# A nanobody against a GNAT acetyltransferase domain

The target is an acetyltransferase (GNAT) domain-containing protein from Sphingobacterium psychroaquaticum.

Target sequence: MQRKELQIEQVAAPVTWHLRLEVMYPGGSLRDVQLPDDFEGVHFGAYLENTLVGVISLFPDGKVAQFRKFAVKEYYQGQGIGRALLATVLTFCQTNGIEQLWCHARTTAEGFYEQIGMRRVGDLFYRGTLTYYRMEIDV

Starting nanobody (VHH): QVQLQESGGGLVQAGGSLRLSCAASGNISSLDYVGWYRQAPGKEREFVAAILSGDLILYADSVKGRFTISRDNAKNTVYLQMNSLKPEDTAVYYCASLFLRYWGQGTQVTVSS

Predicted complex (target, then binder):
């Protein structure tokens, strides 16, 4: 069976912006996808055959870190790329003394994060018309 | 609940081969990520290889071309074929799944020069 090799690399923040835009903010602008702390974050890109197909951004603060802007190109979804990116982030956290990883998950994605072992903390909240939970996992 | 058990480690001369197995007590085919990690004495645990649900694989640069990961869903087992072994491959090898929540107890690989 032919197997395709995925590469996951730490990348500079600007590398992630177009994929954030394509996947998360169709019809938006590059300013909409940039974060104030982007240049202080740790960013990972997943590459398949030299094409960037997924991204995740990690923002450590002491022993706790938040991940944000977790996106995989639609054509490449369902192949485990997102789980590989999260595993990379978890390994980074373990290596760097981070003890808790958290995110704001859309309520529609809660099931995905629960399957990977994250737990909901607190009540849902709104950002615009969308609803979210804080989700956490001990590292 | 999934329990993982590694086997196949041992003492081998440099240039030799070993095949590690990661057997699961649950249905391993339902796991989107099964990875191999290793830890040498006094070093941090490091990534070696992973196999994903879409038949995608990842390898650490240090093992590319020498190690091959595969999965046999009928036997509920993930394999790591390690060829051209070097003394620096000496470590305890662990398999892990479910975002590093389920780990085996490890199997020792010792490569003598």
């Amino acid at each position: 069976m032919q197997r395709k090799e995925l590469q996951i690399e730490q990348v500079a923040a600007p590398v992630t912006w177009h994929l954030r835009l394509e996947v998360m903010y169709p019809g938006g602008s590059l300013r909409d996808v940039q974060l104030p702390d982007d240049f202080e974050g740790v960013h990972f890109g997943a590459y398949l055959e030299n094409t960037l197909v997924g991204v995740i951004s990690l923002f450590p603060d002491g022993k706790v870190a938040q991940f944000r802007k977790f996106a995989v190109k639609e054509y490449y979804q369902g192949q485990g790329i997102g789980r590989a990116l999260l595993a990379t982030v978890l390994t980074f956290c373990q290596t760097n003394g981070i003890e808790q990883l958290w995110c704001h998950a859309r309520t529609t994605a809660e099931g995905f994060y629960e399957q990977i072992g994250m737990r909901r903390v607190g009540d849902l909240f709104y950002r615009g018309t969308l609803t979210y939970y804080r989700m956490e996992i001990d590292v | 609940q999934v329990q993982l058990q590694e086997s196949g480690g041992g003492l081998v001369q440099a240039g030799g081969s070993l095949r590690l197995s990661c057997a699961a007590s649950g249905n391993i085919s339902s796991l989107d990520y099964v990875g191999w990690y290793r830890q040498a004495p006094g070093k941090e645990r490091e990534f070696v290889a992973a196999i994903l649900s879409g038949d995608l694989i990842l390898y650490a640069d240090s093992v590319k071309g020498r190690f091959t990961i595969s999965r046999d869903n009928a036997k509920n087992t993930v394999y790591l074929q390690m060829n051209s072994l070097k003394p620096e491959d000496t470590a305890v090898y662990y398999c892990a799944s479910l975002f590093l929540r389920y780990w085996g107890q490890g199997t020792q690989v010792t490569v003598s020069s």

Numbering runs sequentially along each chain and follows no antibody scheme. All structures and effects on binding are computed predictions, not measurements.

The site includes a strand near the target's N terminus and a neighbouring helix. The binder's CDR2 lies along the strand, where its I57 forms backbone hydrogen bonds with target K4 and L6. Binder D32, Y33, L52 and F99 meet the helix around target R83, A84 and A87. Each trial starts from the baseline, the best design so far.

## Trial 1: Y to H at position 33

With Y to H at position 33 in CDR1, predicted affinity is lower, and the baseline stands. Y33 covers target A84 and A87, whereas the histidine variant cannot be placed reliably. A smaller, more polar ring probably suits these alanines less well.

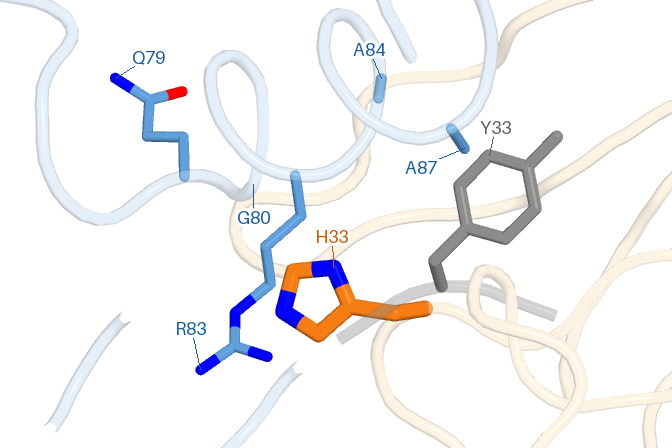
Y to H at position 33, with the old side chain gray, the new one orange and target residues, including R83, A84 and A87, blue. Only one of the repeated predictions is pictured each time, with dashes for its possible hydrogen bonds; the discussion ignores those that don't recur across predictions.

## Trial 2: L to R at position 52, D to V at position 55

These two CDR2 changes rank far lower and are dropped. L52 rests on target G80 and A84, while D55 only grazes target M1, R3 and K4. The variant's binding mode is uncertain. Arginine may be too long and polar for the patch under position 52, but the valine could also contribute.

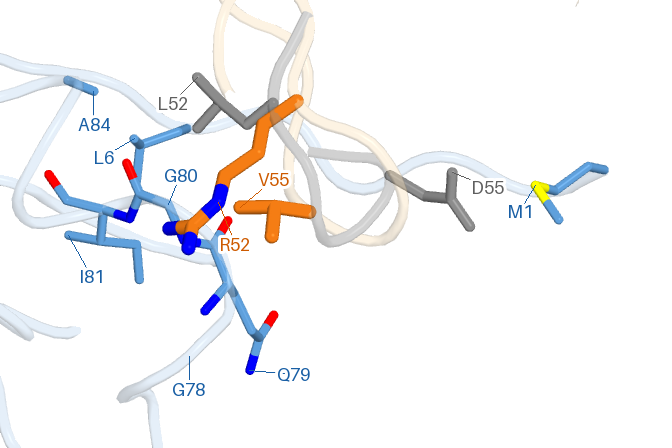
L to R at position 52 and D to V at position 55, overlaid on the baseline pose near target M1, G80 and A84.

## Trial 3: F to Y at position 99

Computed binding goes down sharply with F to Y at position 99, so phenylalanine stays. This CDR3 ring lies against target R83, L86, A87, L90 and I116, and no dependable arrangement emerges for tyrosine. In this loop, the added hydroxyl may be hard to fit among mostly nonpolar neighbours.

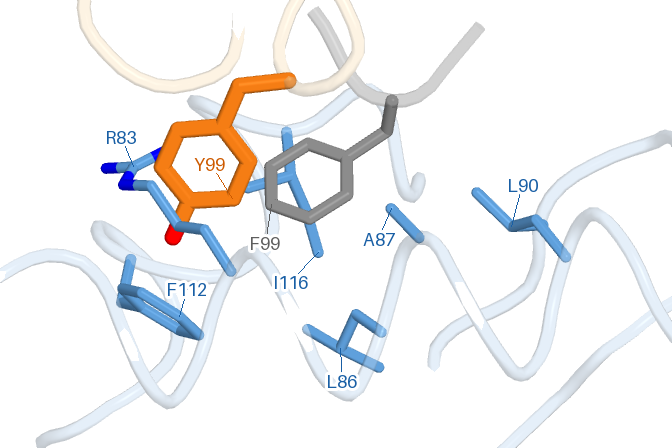
F to Y at position 99, overlaid on the baseline pose among target R83, L86, L90 and I116.

## Trial 4: D to E at position 32

The predicted effect of D to E at position 32 is about neutral, and the baseline keeps aspartate. Either CDR1 side chain touches target R83 and forms a salt bridge with it, suggesting that the pairing tolerates an extra methylene.

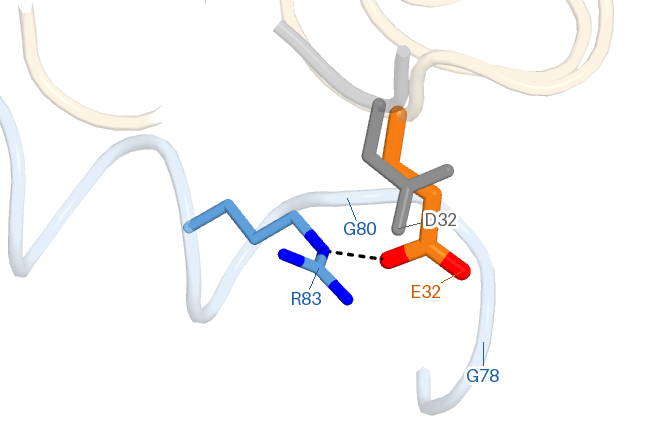
D to E at position 32, beside target G78, G80 and R83.

## Trial 5: L to R at position 56, L to D at position 58

This CDR2 pair underperforms heavily in silico and is discarded. L56 contacts target K4, L48 and I81, and L58 contacts target L6 and I8. The variant has no trustworthy placement. Burying charges against these largely hydrophobic partners is probably costly, though neither change is tested alone.

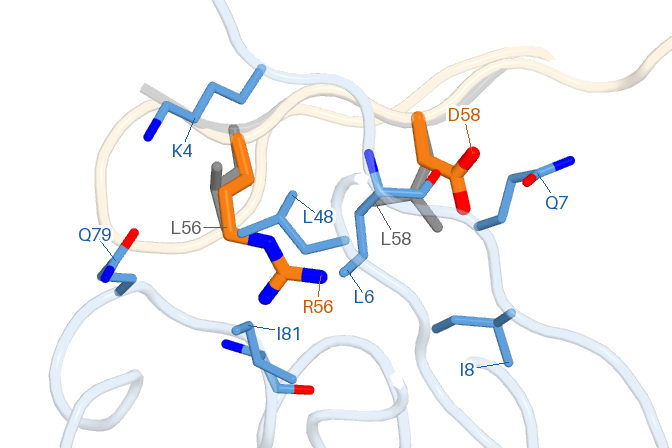
L to R at position 56 and L to D at position 58, overlaid on the baseline pose near target K4, L6, I8 and I81.

## Trial 6: S to R at position 53, L to W at position 98

Predicted affinity is much lower with these changes, leaving the baseline intact. S53 in CDR2 merely skims target G78 to G80, as L98 in CDR3 does target Q115. Such light contacts do not explain the loss, and the variant's own are uncertain. Either larger side chain might crowd the interface.

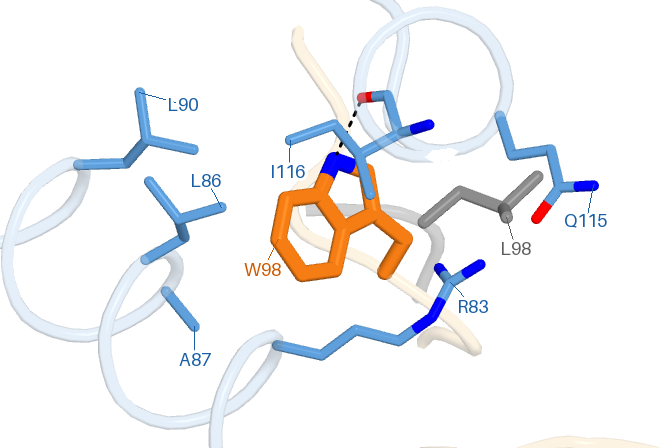
L to W at position 98, with target L90, Q115 and I116.

## Trial 7: L to I at position 52

The design with L to I at position 52 ranks higher and becomes the baseline. Isoleucine keeps the contact with target A84, while binder L56 takes over target G80 and leaves target L48. Framework Y37 now meets target T91 and hydrogen-bonds to it, although binder D32 and Y33 lose packing against target R83 and A84, respectively. Branching closer to the backbone may let the nanobody settle differently on the helix.

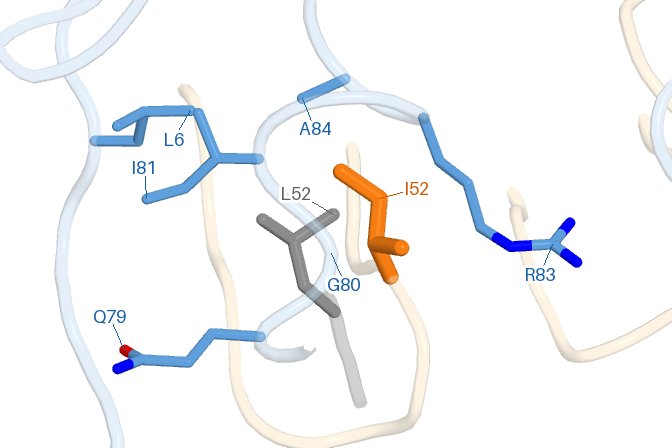
L to I at position 52, near target G80, I81, R83 and A84.

## Trial 8: I to Y at position 57

I to Y at position 57 has a strongly negative predicted effect and is not kept. The backbone bonds to target K4 and L6 survive, and the tyrosine adds a hydrogen bond to target R3. Binder S53 and Y59 gain hydrogen bonds too. However, binder Y33 shifts from target A87 to R83, and binder Y37 loses target T91. The bulky ring may disturb the fit on the helix by more than the new bonds repay.

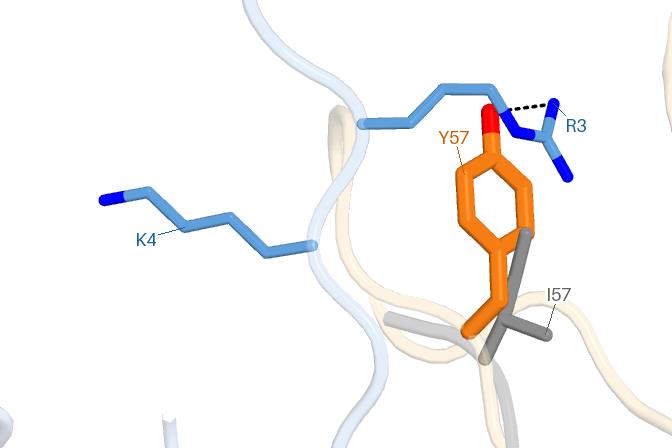
I to Y at position 57, beside target R3 and K4.

## Trial 9: F to Y at position 99

On the baseline carrying I52, F to Y at position 99 again ranks far lower and is set aside. F99 sits against target R83, A87, L90 and I116, while the tyrosine's position is unresolved. The change in CDR2 is apparently not enough to accommodate the hydroxyl.

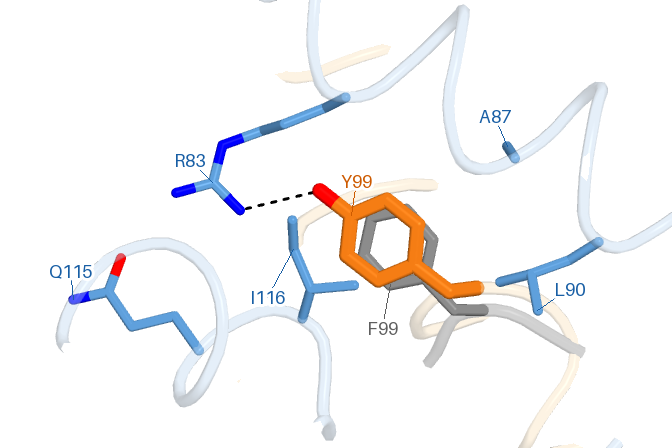
F to Y at position 99, among target R83, A87, L90 and I116.

## Trial 10: L to G at position 98, F to Y at position 99

Computed binding goes up with these CDR3 changes, and both enter the baseline. L98 has no persistent target contact, and G98 just brushes target I116. Y99 gives up target A87 and L90, but stays against R83 and I116 and hydrogen-bonds to R83. Binder R101 also reaches target G117.

Tyrosine alone fares poorly on the same baseline, so its effect depends on position 98. Glycine plausibly gives the loop the room or flexibility to place the hydroxyl. Whether glycine would help alone is untested.

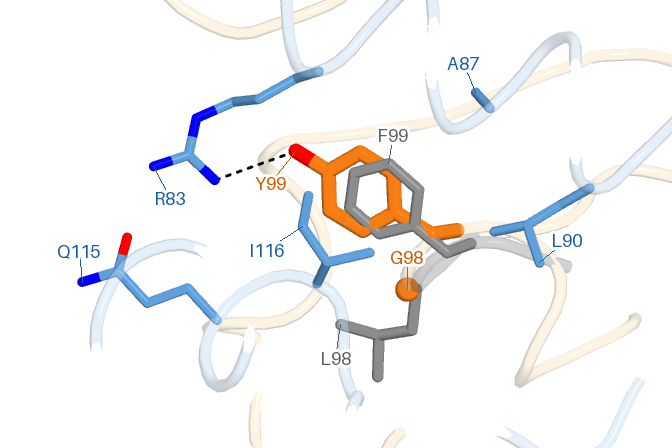
L to G at position 98 and F to Y at position 99, with target R83, Q115 and I116.

## Trial 11: D to G at position 55, G to E at position 98

Together, these changes underperform by a wide margin in silico, and neither is retained. In the baseline, D55 touches target M1 and forms a backbone hydrogen bond with target K4, while G98 lies at the edge of target I116. No reliable complex is predicted for the variant. Glycine could loosen the CDR2 pairing, glutamate could restrict CDR3, or both.

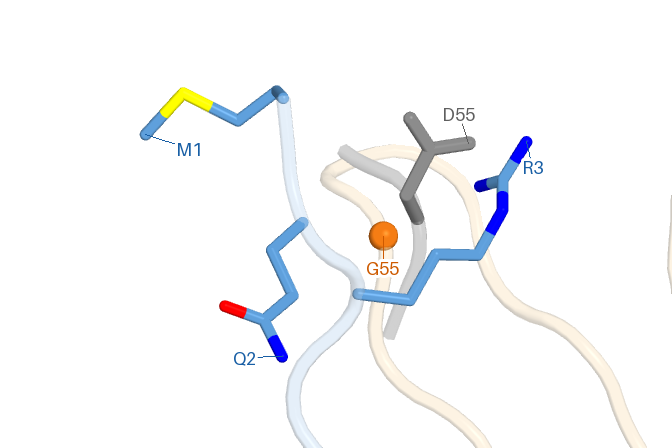
D to G at position 55, near target M1, Q2 and R3.

## Trial 12: Y to W at position 99, L to I at position 100

The predicted effect of this CDR3 pair is large and negative, so the baseline holds. Y99 engages target R83 and I116, and L100 leans on target T91; the new contacts cannot be assigned. Tryptophan is larger and lacks the hydroxyl, and isoleucine branches differently, so either might upset the loop's fit.

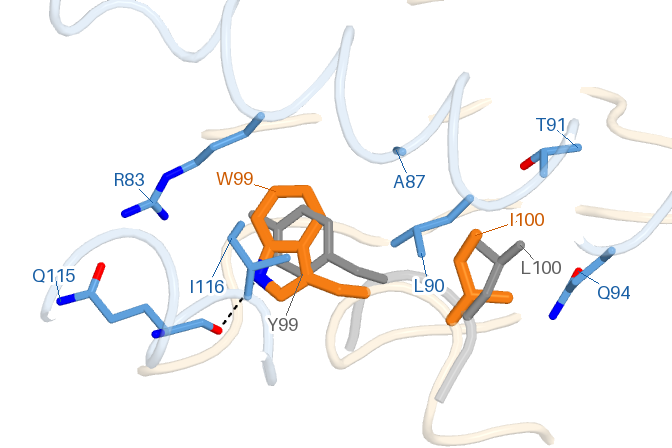
Y to W at position 99 and L to I at position 100, with target R83, T91 and I116.

## Trial 13: I to F at position 52

Predicted affinity is lower for I to F at position 52, and isoleucine remains. The ring keeps target R83 and A84 and extends to A87, while binder L100 gains target Q94. Target R83 now hydrogen-bonds to binder S53 instead of Y99. The larger residue may thus add contact at the expense of fit.

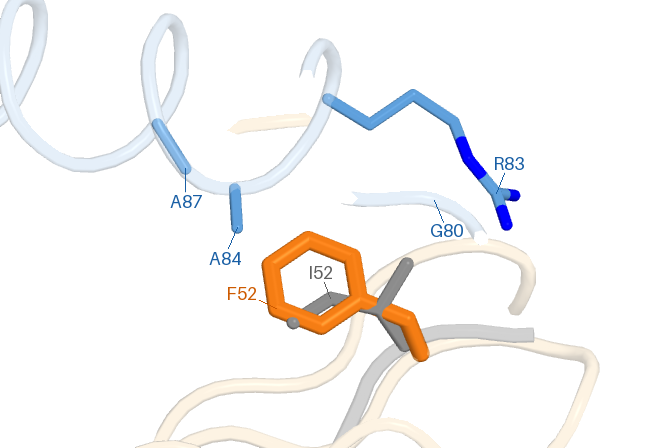
I to F at position 52, against target G80, R83, A84 and A87.

## Trial 14: I to V at position 57

The variant with I to V at position 57 outperforms the baseline in silico and replaces it. Valine preserves the backbone bonds to target K4 and L6 and the contact with R3, and also touches target E5. Valine is well suited to strands, and its smaller size may let CDR2 lie more comfortably along the target.

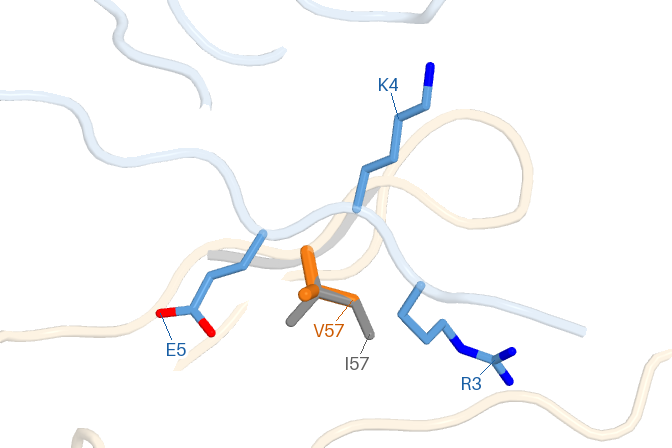
I to V at position 57, beside target R3, K4 and E5.

## Trial 15: G to K at position 54

With G to K at position 54, computed binding goes down, so glycine is kept. Neither residue touches the target consistently, leaving the result unexplained by contacts. CDR2 may need glycine's backbone freedom here.

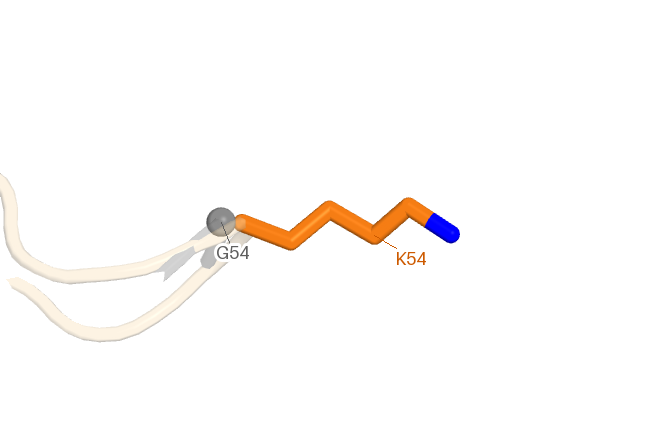
G to K at position 54, with no target residue near enough to draw.

## Trial 16: I to F at position 52

With V57 in place, I to F at position 52 still ranks lower, and the baseline is unchanged. I52 contacts target G80, R83 and A84, whereas phenylalanine trades G80 for A87. No hydrogen bond is lost this time, so a poorer shape match is the likelier common cause.

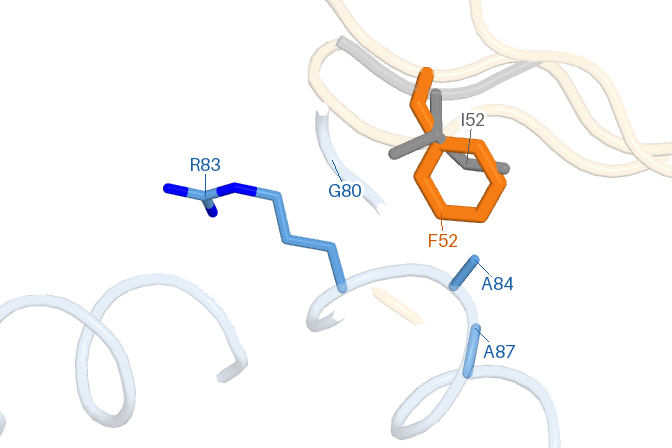
I to F at position 52, with target G80, R83, A84 and A87.

## The final design and what the target wants

The best design ranks far higher than the start and has a confidently predicted interface. It carries L to I at position 52, I to V at position 57, L to G at position 98 and F to Y at position 99.

Final sequence: QVQLQESGGGLVQAGGSLRLSCAASGNISSLDYVGWYRQAPGKEREFVAAIISGDLVLYADSVKGRFTISRDNAKNTVYLQMNSLKPEDTAVYYCASGYLRYWGQGTQVTVSS

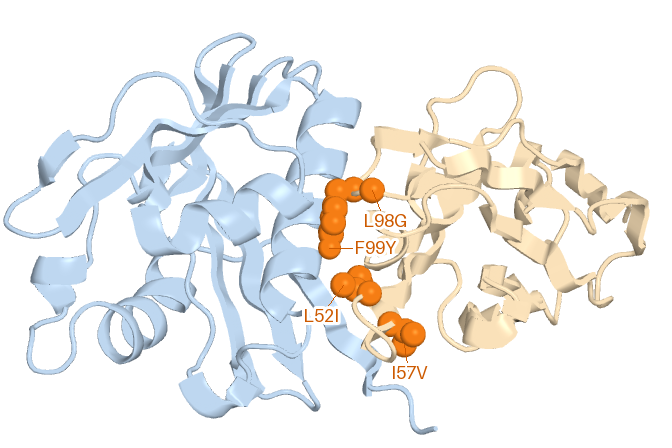
The final complex, with the target pale blue, the binder pale orange and side chains that differ from the start as orange spheres.

Along the target's strand, the predictions favor backbone pairing, from binder D55 to target K4 and from binder V57 to target K4 and L6. A small branched side chain suits position 57, flanked by hydrophobic L56 and L58, with glycine preferred to lysine at 54.

On the helix, they favor isoleucine at binder position 52 over target G80 and A84, and tyrosine at 33 over target A87. Target R83 pairs with either acidic residue at 32 and hydrogen-bonds to binder Y99, which is favored only alongside G98. Binder Y37 and L100 cover the region around target T91, and binder R101 hydrogen-bonds to the backbone of target Q115.

The predictions disfavor aromatic bulk at binder positions 52 and 57, even when it adds contacts, as well as histidine at 33 and Y99 beside L98. Charges at 52, 56, 58 or 98 and tryptophan at 98 or 99 also look unfavorable, though that evidence comes only from paired changes.